Mutating a nanobody against a transposase zinc-finger protein

The target is a transposase IS204/IS1001/IS1096/IS1165 zinc-finger domain-containing protein from Streptomycetaceae.

Target sequence, possibly a single domain: MRFTTVLKSLVGCEQAVPEDAWFDEEAQVMVVAVRPRSRARRRCGICRSRCPRFDAGAGRRRWRHLDAVGLQLFLEADAPRVSCERHGVVVAAVPWARLRFPRGAEGCRT

Starting nanobody, numbered sequentially rather than by an antibody scheme: QVQLQESGGGLVQPGGSLRLSCAASGTEERILSWGWYRQAPGKERELVASIFLKIFAFYAESVEGRFTISRDNVKNTLYLQMNSLKPEDTAMYYCRDRKSGSWGQGTQVTVSS

The two are predicted to dock like this:
Amino acid sequence: MRFTTVLKSLVGCEQAVPEDAWFDEEAQVMVVAVRPRSRARRRCGICRSRCPRFDAGAGRRRWRHLDAVGLQLFLEADAPRVSCERHGVVVAAVPWARLRFPRGAEGCRT
Amino acid sequence: QVQLQESGGGLVQPGGSLRLSCAASGTEERILSWGWYRQAPGKERELVASIFLKIFAFYAESVEGRFTISRDNVKNTLYLQMNSLKPEDTAMYYCRDRKSGSWGQGTQVTVSS
Repeated sequence: MRFTTVLKSLVGCEQAVPEDAWFDEEAQVMVVAVRPRSRARRRCGICRSRCPRFDAGAGRRRWRHLDAVGLQLFLEADAPRVSCERHGVVVAAVPWARLRFPRGAEGCRT
Repeated sequence: QVQLQESGGGLVQPGGSLRLSCAASGTEERILSWGWYRQAPGKERELVASIFLKIFAFYAESVEGRFTISRDNVKNTLYLQMNSLKPEDTAMYYCRDRKSGSWGQGTQVTVSS
């Protein structure tokens, strides 16, 4: 079964580009590595204004996505910080999660 | 502890085919997540295809429709069938076991006229 096709249907986010997928045996979850497309990068995590990148932040982070085949599914990506004029140095927004209160990865709306 | 040995690389003309093999040893447990990665000169190592939980396969966009990953659990071997090969597929191909993080030593694939 080609997981790439299933993932595109499940994620529903054109701004997320899948890069790898695997089963994490320690956490017993499926993981998909993603990156944001260029137009979704370098945005304030609070207000989504375009900002210059500040640093790599704490490295990679996981967001819980909808479960698949009875297993938890996580998206994994870099979580860089940006310098927002209004909010200072904050973690950049990602297109697959809602601002402030992400409950899981949700598709960005076009 | 997990040891991976790749084989099946070689020189092939554009449009040709190769089948890579990765034999796993040094473990009694079934490998649940493993895959093929490649590195061309001057580039970073990139995913080609991964297989996990027996039936799920993920492919890089550049190889979608041309390459097929598979496994033989009895032989504890991972395969990559590469069809319609292009010069840009030229690279050292590596097998990786996701749990241990182990890599094989690689097998060279060269696609050239």

Every structure and binding outcome here comes from computation, not measurement.

1. Does the L53Q+F58Y variant bind the target less well than the starting nanobody? Prediction: Yes, far less well. In the binder's CDR2, L53 rests against target F23, and F58 against target T4 and P18 through A21. The variant cannot be placed reliably. Added polarity may disturb this packing, but neither mutation is tested alone.

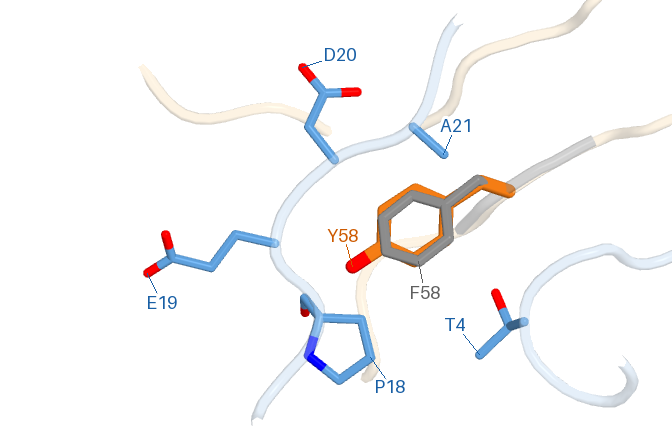
F58Y overlaid on the parent pose, with the old side chain gray, the new one orange, and target T4 and P18 through A21 blue. Only one of the repeated predictions is pictured each time, with dashes for its possible hydrogen bonds; a bond that most other predictions lack is treated as absent in the text.

2. Does F56N+R98Y weaken or strengthen the binder's grip? Prediction: It weakens it greatly. Binder F56 lies against target M1, F3 and V69, while R98 in CDR3 forms a salt bridge with target D20 and touches W22. No dependable pose emerges, and either substitution could be responsible.

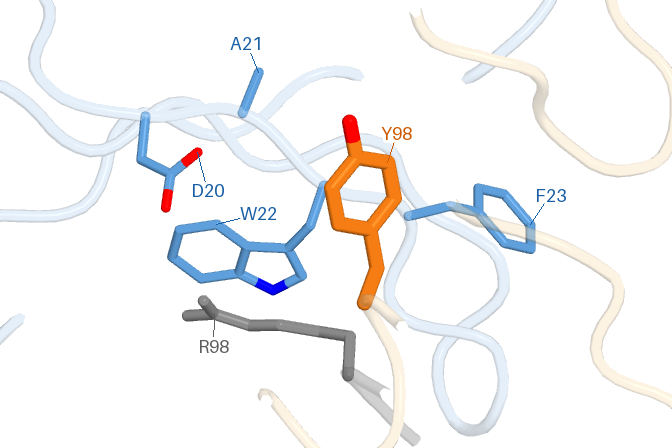
R98Y beside target D20, A21, W22 and F23.

3. Does the L53E+F58Y+Y59D variant enhance binding? Prediction: No, it reduces binding sharply. Binder Y59 leans on target R2 and hydrogen-bonds through its backbone to T4. Acids at 53 and 59 replace packing surfaces with charges that are costly to bury, but with the variant's placement uncertain, that is only a possible cause.

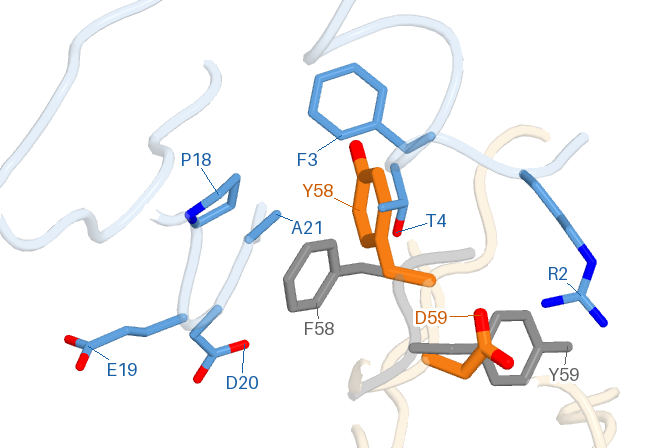
F58Y+Y59D overlaid on the parent pose, near target R2, T4 and P18 through A21.

4. Is F52W+F56R+Y59S harmful or helpful to the complex? Prediction: Very harmful. Binder F52, in CDR2, sits in a hydrophobic patch of target F3, A21, W22, F23 and M30. Enlarging this ring while removing those at 56 and 59 plausibly spoils the fit, and no convincing arrangement is found.

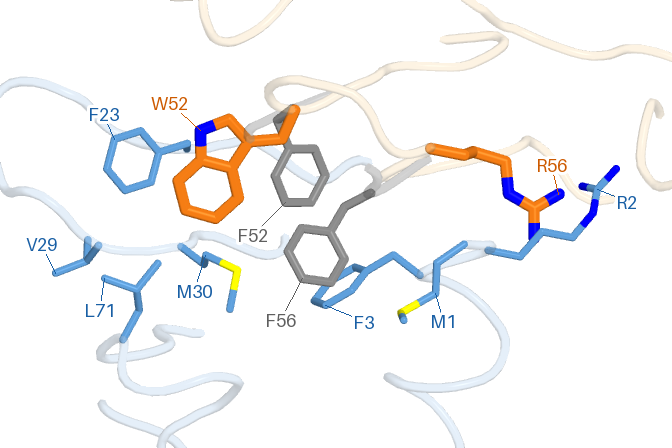
F52W+F56R overlaid on the parent pose, near target M1, F3, F23, M30 and L71.

5. Is R98I an improvement over the parent sequence, still the starting nanobody? Prediction: No, it is a large setback. Isoleucine cannot reproduce arginine's pairing with target D20, and the variant has no reliable pose. A branched aliphatic side chain may also suit target W22 poorly, so charge need not be the whole explanation.

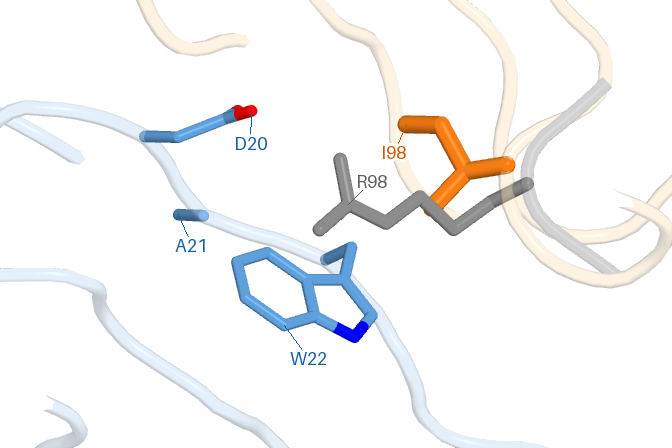
R98I overlaid on the parent pose, near target D20, A21 and W22.

6. What happens to binding when the binder carries F52V+L53F+F56R? Prediction: It probably deteriorates severely. The original residues cover nonpolar surface around target F3 and F23, and the variant's position is unresolved. Valine covers less and arginine brings charge, which a new ring at 53 apparently cannot offset.

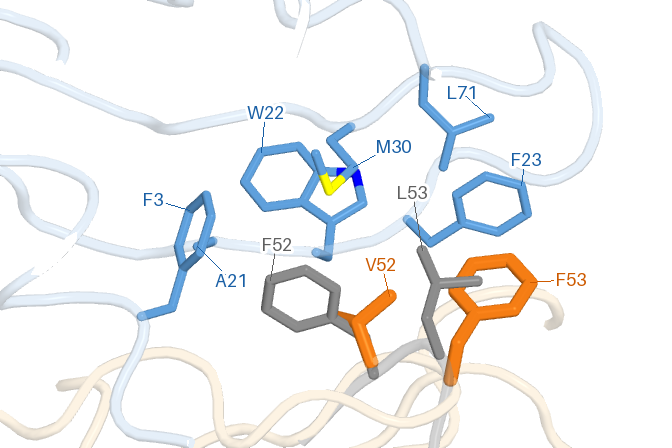
F52V+L53F overlaid on the parent pose, near target F3, W22, F23 and M30.

7. Does the F52Y variant bind less well than the parent sequence? Prediction: Yes, far less well. One added hydroxyl leaves the binder without a trustworthy pose. The patch around target F3, F23 and M30 may offer that group neither room nor a hydrogen-bond partner.

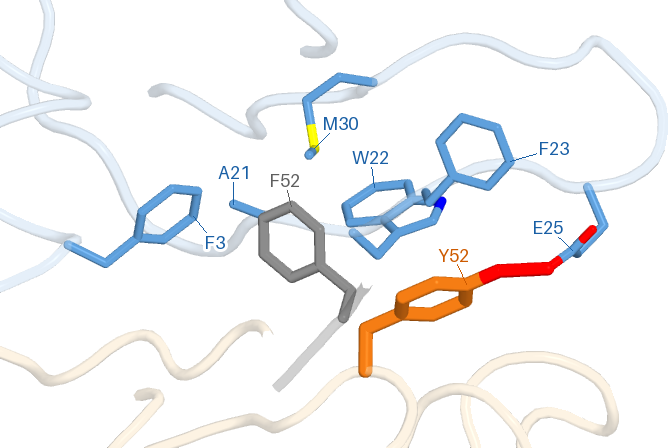
F52Y among target F3, A21, W22, F23, E25 and M30.

8. Does F52D weaken or strengthen the binder's hold? Prediction: It weakens it greatly. Aspartate puts a small, charged group where phenylalanine meets the target's hydrophobic patch, and no clear binding mode remains. Together with step 7, this suggests that the site prefers a wholly nonpolar ring.

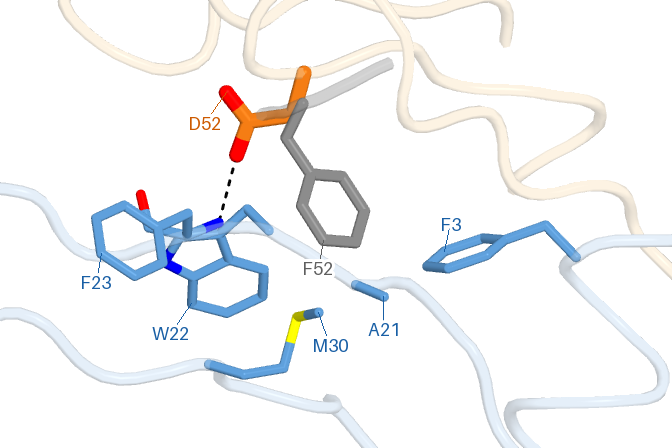
F52D among target F3, A21, W22, F23 and M30.

9. Does the I55D variant enhance binding? Prediction: Yes, it does. Either residue at this CDR2 position makes a backbone hydrogen bond with target M1. Elsewhere, binder S50 gains a hydrogen bond to target D20, which may help, although the contacts at 55 do not explain the gain. I55D joins the parent sequence.

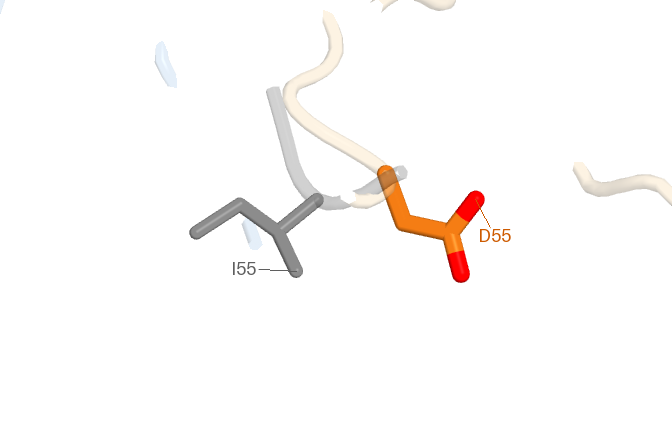
I55D, with no target residue close enough to be drawn.

10. Is S50E+F52M+Y59W harmful or helpful to the complex? Prediction: Very harmful. Binder S50 hydrogen-bonds to target D20 and the backbone of A21, so glutamate could crowd the site and repel D20. The ring at binder 52 also disappears and the one at 59 grows. The pose is uncertain, and these effects cannot be separated.

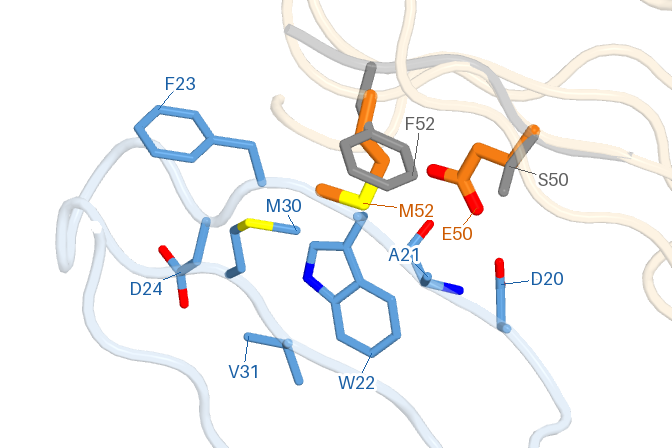
S50E+F52M overlaid on the parent pose, near target D20 through D24, M30 and V31.

11. Is F52N+F58Y+R98T an improvement over the parent sequence? Prediction: No, it is much worse. The mutations bring polarity to the binder's packing against target F23 and L7 and remove its charged partner for D20. No credible pose results. Steps 5, 7 and 8 suggest that the change at 52 or 98 could suffice.

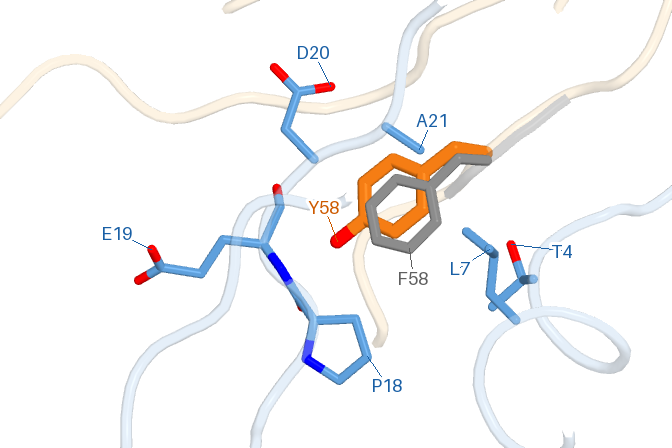
F58Y overlaid on the parent pose, near target T4, L7 and P18 through A21.

12. What happens to binding when the binder carries F58L? Prediction: It probably deteriorates sharply. Binder F58 reaches target T4, L7 and P18 through A21, whereas leucine keeps only L7. Binder F56 also loses target M1 and V69, and binder A57 its backbone bond to M1, though binder Y37 gains packing against target D20. The ring seems to brace the neighbouring stretch of CDR2.

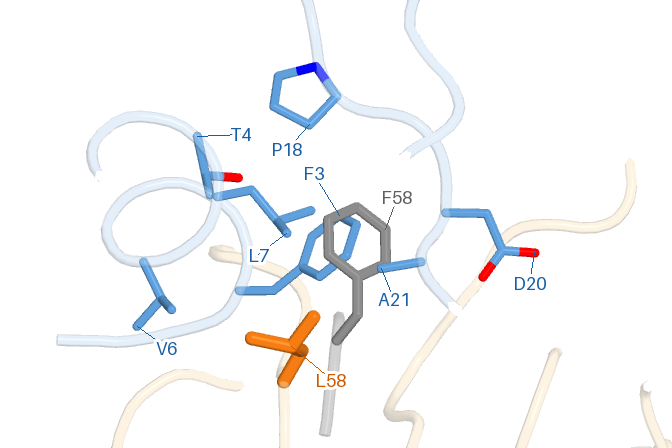
F58L among target F3, T4, V6, L7, P18, D20 and A21.

13. Does the L32F+F56T variant bind less well than the parent sequence? Prediction: Yes, far less well. Binder L32, in CDR1, touches target E25, and binder F56 covers target M1, F3 and V69. The variant cannot be positioned with confidence. Threonine may be too small for that surface, but the added bulk at 32 could also matter.

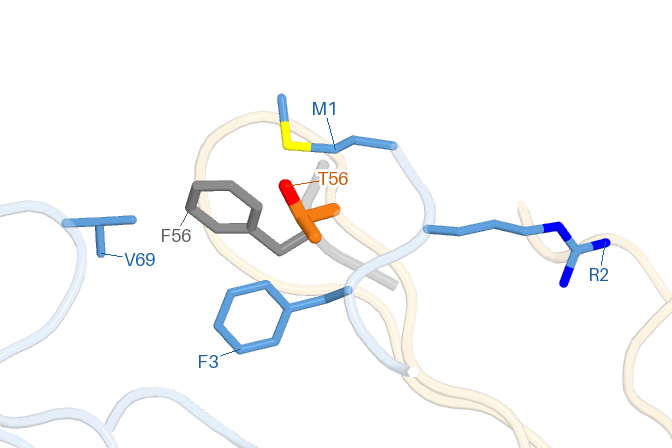
F56T overlaid on the parent pose, near target M1, R2, F3 and V69.

14. Does L53R+A57E+Y59F weaken or strengthen the binder's grip? Prediction: It strengthens it. The pose shifts. Where binder A57 makes only backbone bonds, to target M1, F3 and T4, E57 pairs with the backbone of F3 and T5, forms a salt bridge with R2, and both touches and hydrogen-bonds to T4. Binder F59 trades tyrosine's contacts for packing against target T4 and backbone bonds with T5 and L7. Binder D55 now pairs with target F3, and binder F56 reaches target L71. In exchange, binder R53 gives up target F23 and M30, binder F52 loses F3 and A21, and binder S50 loses D20. Longer strand pairing and the new salt bridge plausibly outweigh these losses, though no mutation earns the credit alone. All three are carried forward.

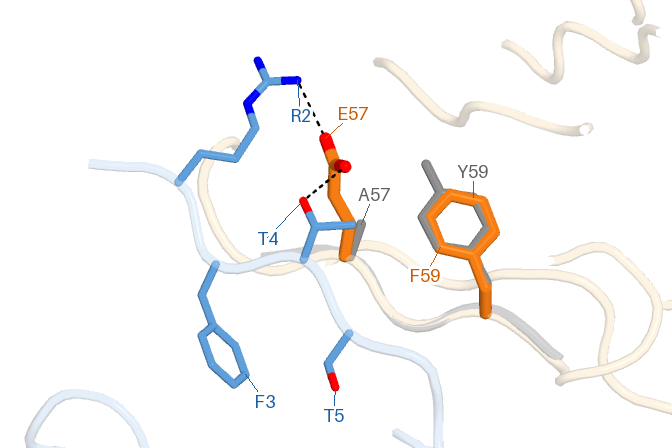
A57E+Y59F beside target R2 through T5, with the previous binder overlaid on the new pose.

15. Does the F59V variant enhance binding? Prediction: No, it reduces binding. Valine retains the contact with target T4 and the backbone bonds to T5 and L7. Binder F58 loses target F3, however, while binder F52 gains target M30. The larger residue may help seat its neighbour, and the parent sequence keeps F59.

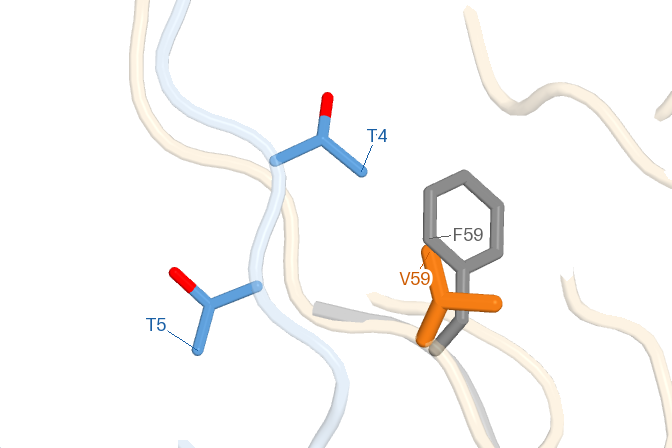
F59V beside target T4 and T5.

16. Is E28T+R98H harmful or helpful to the complex? Prediction: Helpful. Binder position 28, in CDR1, has no lasting target contact before or after. Binder H98 stays against target W22 without the salt bridge to D20, while binder S33 gains packing with target F23, and binder F52 with target M30 and L71. Histidine, flat and polar like arginine's tip, may suit this site better than isoleucine. However, the pose has changed since step 5, and E28T may contribute. Both mutations are kept.

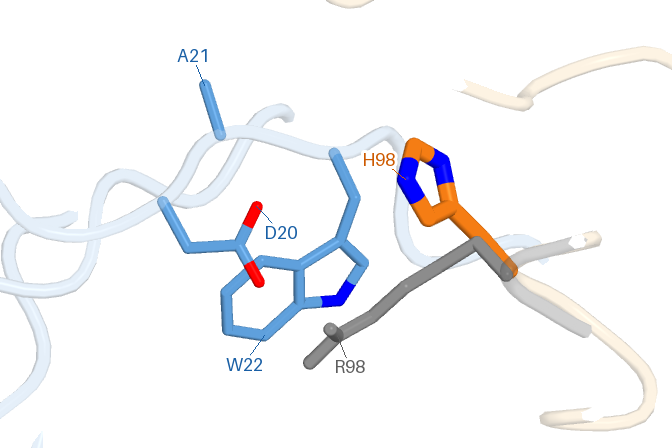
R98H beside target D20, A21 and W22.

The best design overall carries E28T+L53R+I55D+A57E+Y59F+R98H. Its interface is modelled with confidence, and it is predicted to bind far better than the starting nanobody.

Final sequence: QVQLQESGGGLVQPGGSLRLSCAASGTTERILSWGWYRQAPGKERELVASIFRKDFEFFAESVEGRFTISRDNVKNTLYLQMNSLKPEDTAMYYCRDHKSGSWGQGTQVTVSS

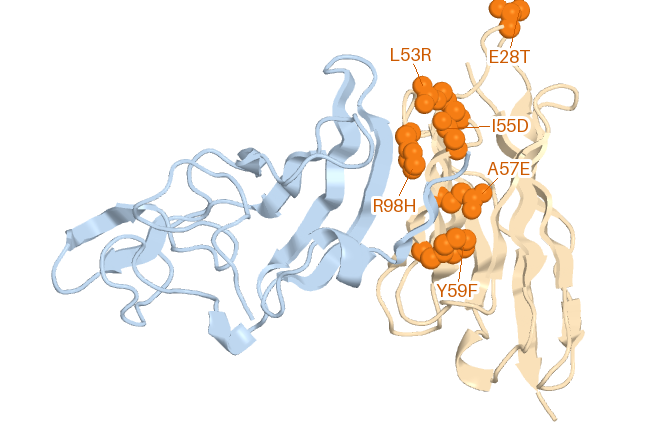
The final complex, with the target pale blue, the binder pale orange and the side chains that differ from the start as orange spheres.

Against this target, the predictions favor a CDR2 whose backbone at 55, 57 and 59 pairs with target F3, T5 and L7. They favor aspartate at 55, glutamate at 57 beside target R2, and phenylalanine over valine at 59. Binder F52, F56 and F58 supply the nonpolar core, covering target F3, L7, F23, M30, V69 and L71. Around it, binder H98 offers a flat side chain to target W22, binder S33, Y37 and S50 provide hydrogen bonds, and binder E61 and K99 form salt bridges with target K8 and E25, respectively. Most of these outer positions are untested.

The predictions argue most clearly against a hydroxyl or an acid at binder 52, leucine at 58 and isoleucine at 98. Replacing F56, or introducing Y58 or E50, also fares badly, but that evidence comes only from combined mutations.